Designing a minibinder against a DNA-binding phage protein

The surface to be covered lies on a DNA-binding phage protein from Pseudomonadota. It is mostly helical, with a stretch of loop at the amino terminus, and it mixes hydrophobic and charged side chains. The binder is a helical miniprotein of 85 residues.

Target sequence, possibly one domain of the protein: MPLTRHFKHTVVERVERDPAFAKALLDEAATLFLNGETETARVILRDLVNATLGFEQLAAVTAKPSKSLHRMLSPKGNPNMDNLAAIFCAIRQQLGVGLEVHATEIQAV

Starting binder: SEEELIDYIEELAEKQTVEAGAEEYLKSEEIRRALRAIFEALVAKKSARIELEFYRALDEALDEAGSAEEYLEALREIYQDILAQ

All structures and changes in binding described here come from computation, with no laboratory measurement. Each candidate is made from the best design so far, called the reference, and is compared with it.

Candidate 1. Can Y8D with E51I be regarded as beneficial for engaging the target? Prediction: No, the pair is detrimental. The binder trades an aromatic ring for an acid in helix 1, and an acid for a hydrophobic side chain in helix 4. Neither this candidate nor the starting design can be placed reliably on the target, so contacts offer no explanation. The starting design remains the reference.

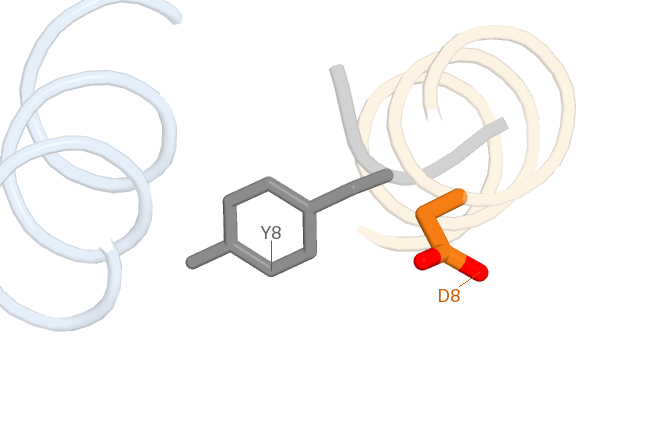
Y8D is shown with the old binder laid onto the new pose, the old side chain gray and the new one orange; target residues, blue in these close-ups, are here too distant to appear. The close-ups each come from a single predicted structure, whose polar contacts are dashed; the description keeps to bonds found in a majority of the models.

Candidate 2. Do A48E and A65E make this a weaker binder? Prediction: Yes, weaker binding is expected. Small alanines in the binder's helix 4 and in a loop become larger, negatively charged residues. With no dependable pose before or after, the cause is unclear, and both mutations are dropped.

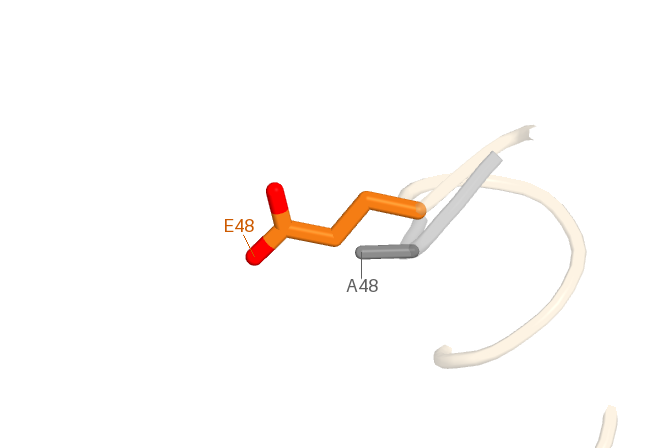
A48E is shown with the old binder laid onto the new pose and no target residue in range.

Candidate 3. Do A13S and F39A damage the interface? Prediction: No, they likely benefit binding. The binder now takes up a definite position, although neither its Ser13 in helix 1 nor its Ala39 in helix 3 touches the target consistently. The effect may be indirect, perhaps through the way the helices fit together, and cannot be assigned to either mutation alone. This candidate becomes the reference.

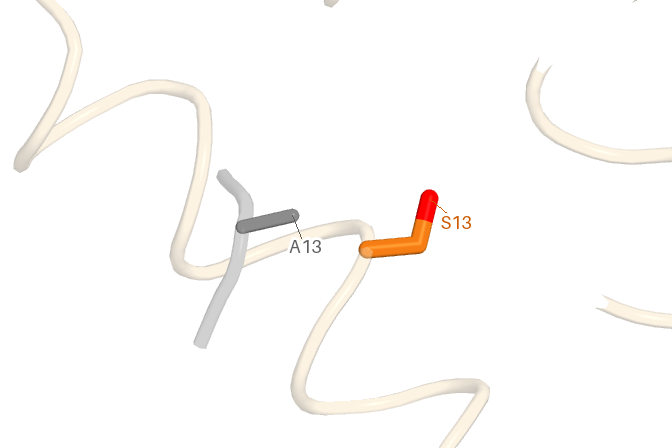
A13S is shown with the old binder laid onto the new pose, without nearby target residues.

Candidate 4. Is the version with S47Y and L52K a better binder than the reference? Prediction: No, it is modelled as far poorer. In the reference, the binder's loop residue Ser47 hydrogen-bonds to target Glu28, while its Leu52 in helix 4 nestles among target Val11, Leu25, Ile44 and Asp47. The candidate has no settled pose and is discarded. A charge in that largely hydrophobic patch may be costly, as may a bulky ring in the loop.

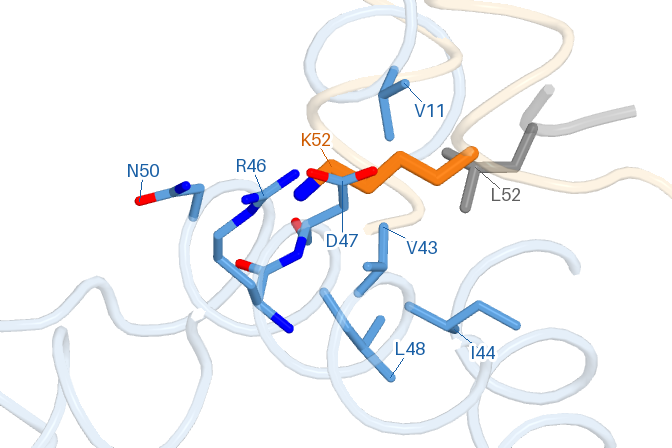
L52K is overlaid on the earlier pose, near target residues including Val11, Ile44 and Asp47.

Candidate 5. Are K27E and E30D worth making? Prediction: Probably, yes; a large gain in binding is predicted. These binder positions, in helices 2 and 3, have no lasting target contact before or after, yet the pose shifts. Binder Leu12 and Gln16 now meet target Thr10, the latter by a hydrogen bond, and binder Leu52 reaches target Phe7. The binder gives up links from its Ser1 backbone, Tyr8 and Glu11 to target Asp18, Thr10 and Arg17, respectively. The altered surface charge may favor this new seating indirectly. Both mutations join the reference.

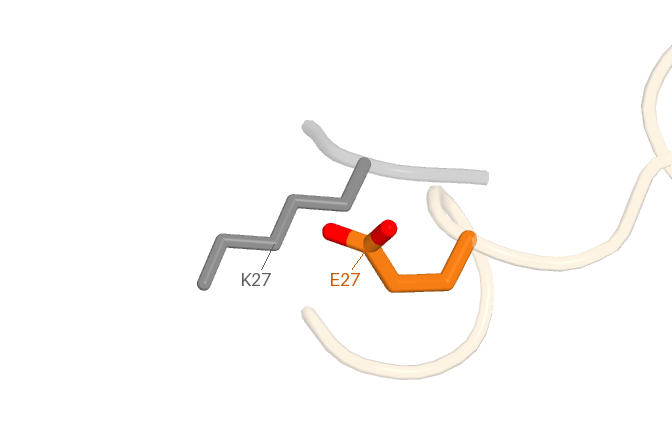
K27E is shown with no target residue close enough to draw.

Candidate 6. Can Q16F with R56I be considered helpful for engaging the target? Prediction: No, the pair is strongly detrimental. Binder Phe16 in helix 1 lies against target His6, Phe7 and Thr10 but lacks glutamine's hydrogen bond to Thr10. In helix 4, binder Ile56 keeps contact with target Phe7 and adds Leu3, but forfeits arginine's salt bridge to target Asp47. Hydrogen bonds to target Glu13 and Glu28 also vanish. Extra hydrophobic contact apparently fails to repay the polar losses, and the reference stands.

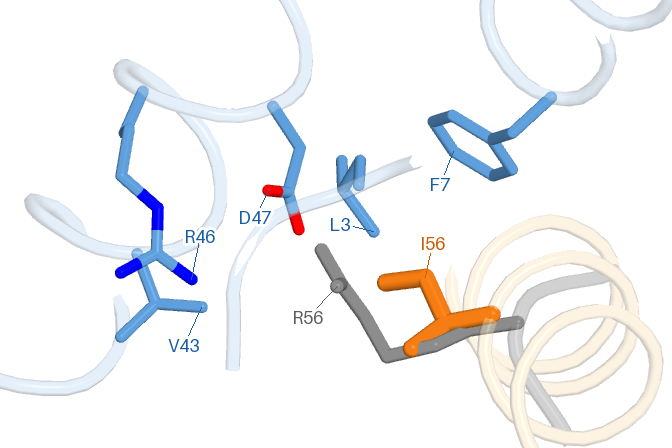
R56I is shown with target Leu3, Phe7, Val43, Arg46 and Asp47.

Candidate 7. Would E51N and R56M weaken the binder's hold? Prediction: Yes, a much weaker hold is expected. In the reference, binder Glu51 forms a salt bridge with target Arg14 and rests against target Phe21, while binder Arg56 pairs with target Asp47. Neutral replacements cannot keep these charge pairs, which may be why no reliable pose emerges. Neither mutation is kept.

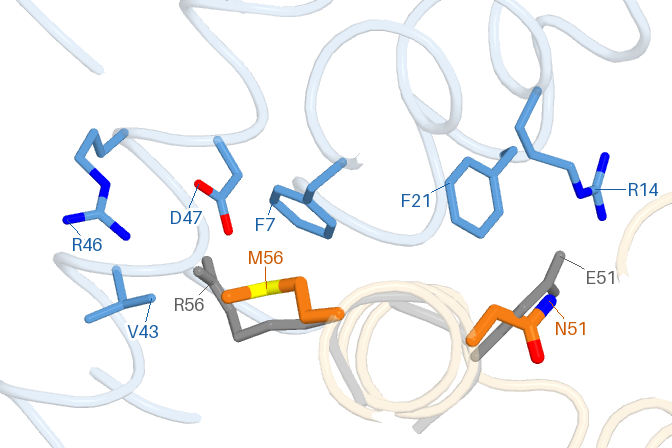
E51N and R56M are overlaid on the earlier pose, near target residues including Phe7, Arg14, Phe21 and Asp47.

Candidate 8. Do Y55W and R56W harm the interface? Prediction: Yes, binding likely suffers greatly. Binder Tyr55 in helix 4 touches target Phe7, Thr10 and Arg14, hydrogen-bonding to the last; tryptophan exchanges Arg14 for Val11. Binder Trp56 reaches target Thr4, Val43 and Ile44, but offers Asp47 a hydrogen bond in place of a salt bridge. The larger rings find surface to cover, yet seem poor substitutes for the original polar groups. The reference is unchanged.

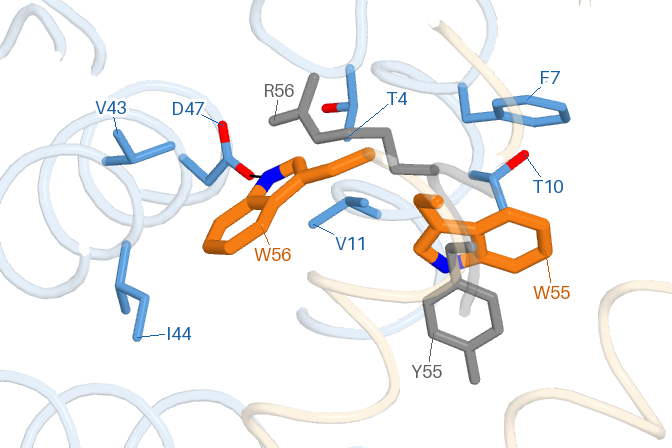
Y55W and R56W are shown with target Thr4, Phe7, Thr10, Val11, Val43, Ile44 and Asp47.

Candidate 9. Does the version with Y55R and D59R outperform the reference? Prediction: No, it is computed to bind far more poorly. The binder's helix 4 loses the ring that lies against target Phe7, Thr10 and Arg14, along with the aspartate beside target Leu3, and its placement becomes uncertain. Added positive charge near target Arg14 could compound the loss of aromatic packing. The candidate is set aside.

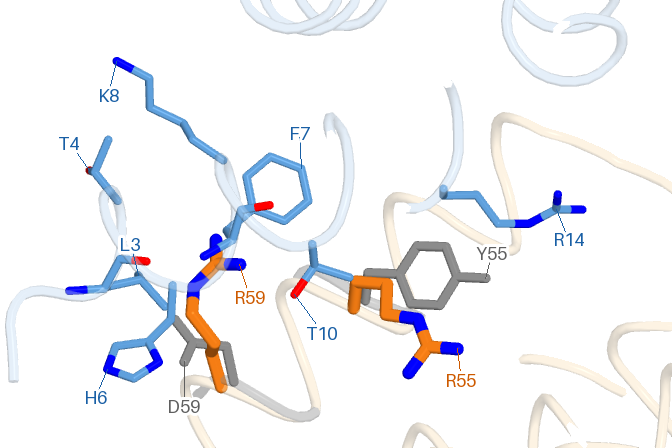
Y55R and D59R are overlaid on the earlier pose, near target residues including Leu3, Phe7, Lys8 and Arg14.

Candidate 10. Is it worth introducing E51R and L52F? Prediction: Probably not; binding is predicted to fall sharply. No trustworthy pose remains. Reversing the charge of binder Glu51 plausibly turns attraction to target Arg14 into repulsion. Phenylalanine may also be too bulky for the space binder Leu52 fills among target Phe7, Val11, Leu25, Ile44 and Asp47. The effects cannot be separated, and both mutations are left behind.

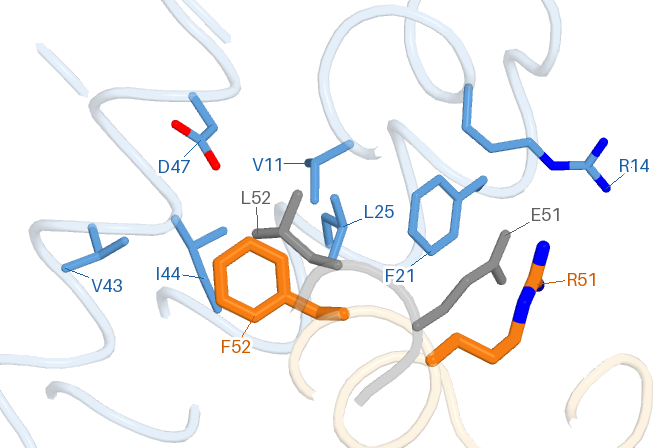
E51R and L52F are shown with target residues including Val11, Arg14, Phe21, Leu25 and Ile44.

Candidate 11. Can Y8H with Y55L be counted as beneficial? Prediction: No, the combination is highly detrimental. Binder Tyr8 hydrogen-bonds to target Glu13 and lies along Glu13, Arg14 and Arg17, whereas histidine touches only Arg17. Binder Leu55 retains target Phe7 and Thr10 but loses Arg14. Meanwhile binder Leu12 gains contact with target Glu13 and Arg14. The smaller side chains may cover this target helix less well, though this candidate alone cannot show which matters. The reference stays.

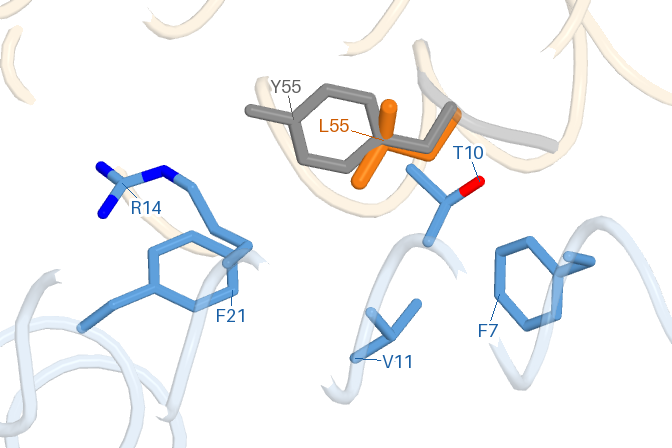
Y55L is shown with target Phe7, Thr10, Val11, Arg14 and Phe21.

Candidate 12. Do A48P and E51K make the binder weaker? Prediction: Yes, it is expected to be far weaker. Binder Ala48, at the start of helix 4, fits against target Phe21, Ala24 and Leu25, and its backbone hydrogen-bonds to target Glu28. Proline has no backbone amide hydrogen to donate, and lysine at binder position 51 would face the like-charged target Arg14. Either could account for the lack of a clear pose, and neither is retained.

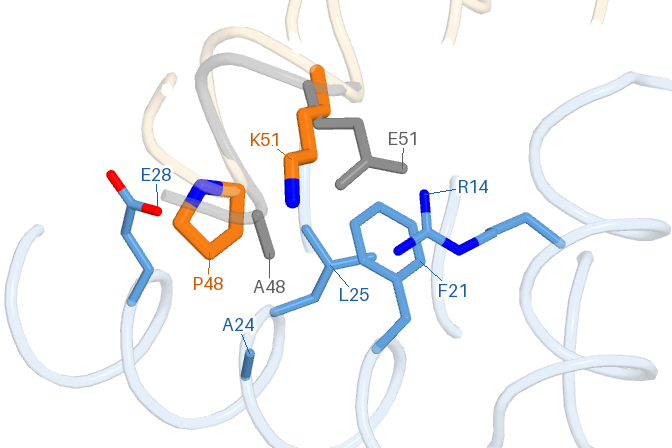
A48P and E51K are shown with target Arg14, Phe21, Ala24, Leu25 and Glu28.

Candidate 13. Would E4A and K15N damage the interface? Prediction: Yes, binding likely suffers badly. In helix 1, binder Glu4 only grazes target Arg17, and alanine merely brushes target Asp18. Binder Lys15, however, has a salt bridge to target Glu13 that asparagine loses. The pose shifts, separating binder Gln16 from target Thr10, and binder Leu52 and Tyr55 from target Phe7. The charges on helix 1 may help align the wider interface. The reference is retained.

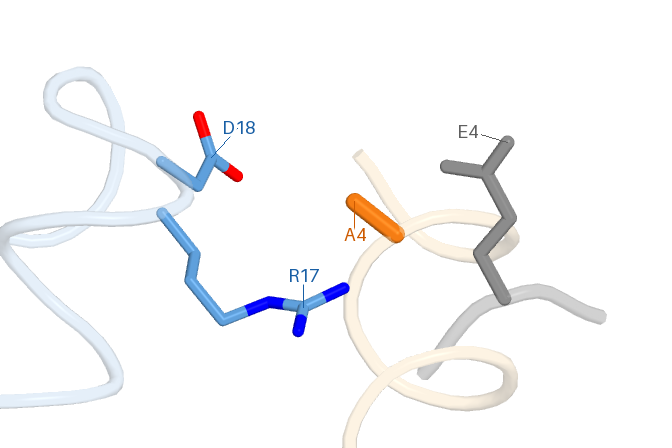
E4A is shown with target Arg17 and Asp18.

Candidate 14. Is the version with L5R and R49E better than the reference? Prediction: No, its modelled binding is much poorer. Binder Leu5 in helix 1 only skims target Arg14, while binder Arg49 in helix 4 leans on target Ile44 and hydrogen-bonds through its backbone to target Glu28. The mutations would bring like charges toward Arg14 and Glu28, a possible reason the candidate finds no definite position. It is not carried forward.

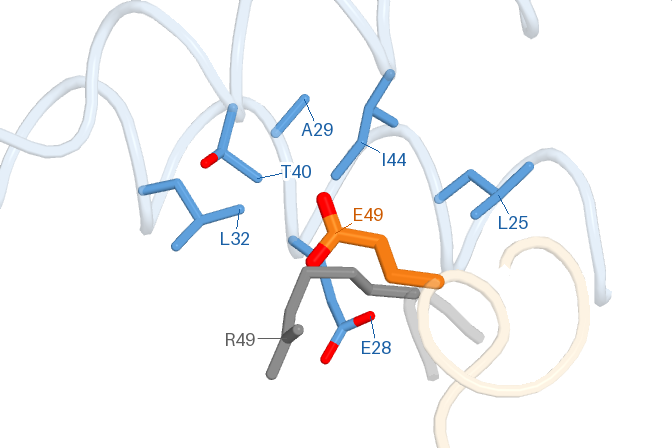
R49E is overlaid on the earlier pose, near target residues including Glu28, Leu32 and Ile44.

Candidate 15. Would E51I and D59M be worthwhile? Prediction: Probably not; a steep drop in binding is predicted. Hydrophobic residues replace acids on the binder's helix 4, and the pose becomes unreliable. Losing the salt bridge from binder Glu51 to target Arg14 is a plausible cause, though the change beside target Leu3 may contribute. The reference holds.

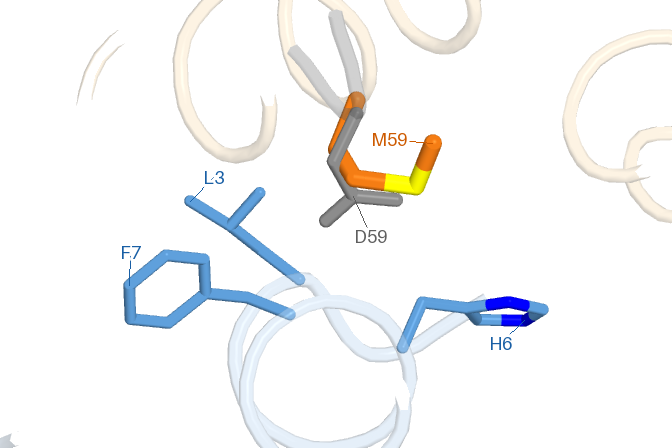
D59M is overlaid on the earlier pose, beside target Leu3, His6 and Phe7.

Candidate 16. Can Y8H with E24D be regarded as good for engaging the target? Prediction: Yes, the pair is strongly beneficial and enters the reference. Binder His8 gives up tyrosine's contacts with target Glu13 and Arg14, but stays against Arg17 and now hydrogen-bonds to it. Binder position 24, in helix 2, makes no persistent contact either way. Binder Leu12 spreads onto target Glu13 and Arg14, and binder Gln16 reaches target His6, while binder Tyr55 and Asp59 release target Arg14 and Leu3, respectively. A smaller ring may let helix 1 settle better, although E24D could share the credit. The contrast with candidate 11 casts suspicion on Y55L there, perhaps for removing the aromatic ring, since contact between that position and target Arg14 is lost in both.

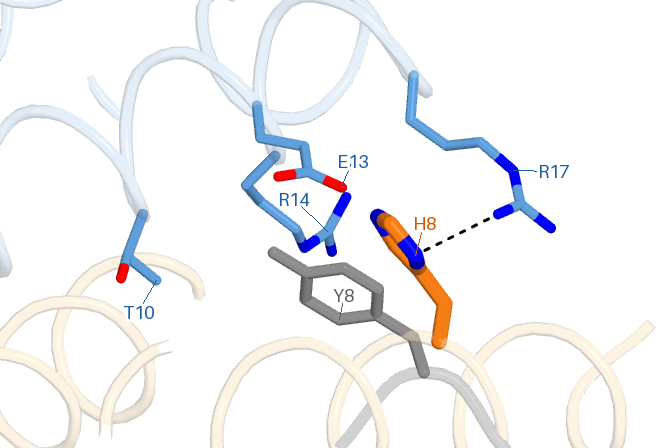
Y8H is shown with target Thr10, Glu13, Arg14 and Arg17.

Candidate 17. Do A37E and E60Q make this a weaker binder? Prediction: Not weaker; binding is expected to be about equivalent. Binder position 37 in helix 3 has no regular target contact in either form, and Gln60 loses the touch that binder Glu60 makes with target Met1. Binder Arg49 also loses a salt bridge to target Glu28, and binder Leu52 parts from target Ile44. These losses appear tolerable here, but the reference is not replaced.

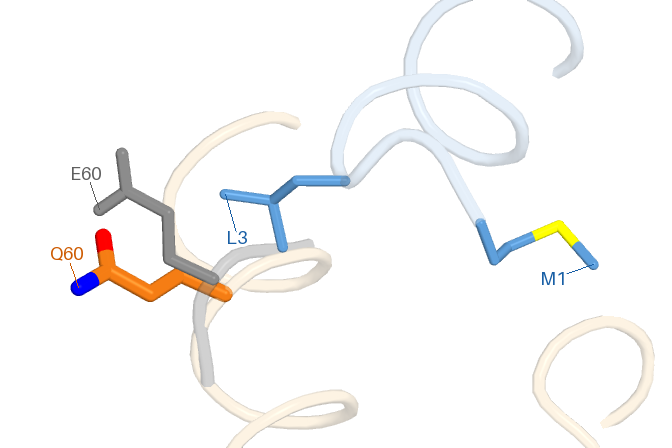
E60Q is shown with target Met1 and Leu3.

The best design overall is candidate 16, which carries Y8H, A13S, E24D, K27E, E30D and F39A. Its interface is modelled with confidence, and it is predicted to bind far better than the start.

Final binder: SEEELIDHIEELSEKQTVEAGAEDYLESEDIRRALRAIAEALVAKKSARIELEFYRALDEALDEAGSAEEYLEALREIYQDILAQ

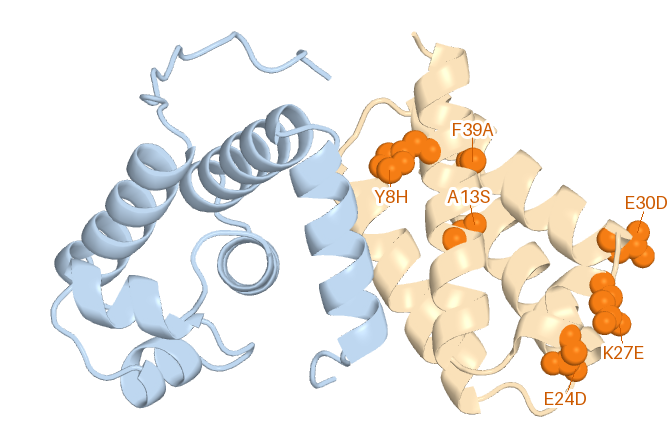
The final complex is shown with the target pale blue, the binder pale orange and side chains that differ from the start as orange spheres.

The predictions favor a hydrophobic center bordered by matched charges, presented by the binder's helices 1 and 4. On helix 4, that means a small Ala48 against target Phe21, Ala24 and Leu25, an aliphatic Leu52 among target Phe7, Val11, Leu25 and Ile44, and an aromatic Tyr55 over target Phe7 and Thr10. Around them, the binder's acidic Glu51 pairs with target Arg14, and its basic Arg56 with target Asp47, despite nearby target Arg46. Binder Ser47 and the backbone of Ala48 and Arg49 hydrogen-bond to target Glu28, as binder Asp59 does to target Thr4.

On helix 1, the favored binder places His8 against target Arg17, Leu12 across target Thr10, Glu13 and Arg14, and a positive Lys15 beside target Glu13. Its polar Gln16 and Glu19 hydrogen-bond to target Thr10 and His9, respectively.

The predictions discourage neutralizing or reversing the charges at binder positions 15, 51 and 56, adding charge or bulk at 52, replacing Tyr55, or putting proline at 48. Positions away from the interface also deserve attention, since they can alter how the binder sits. Because every candidate combines two mutations, each preference for a single residue remains an inference.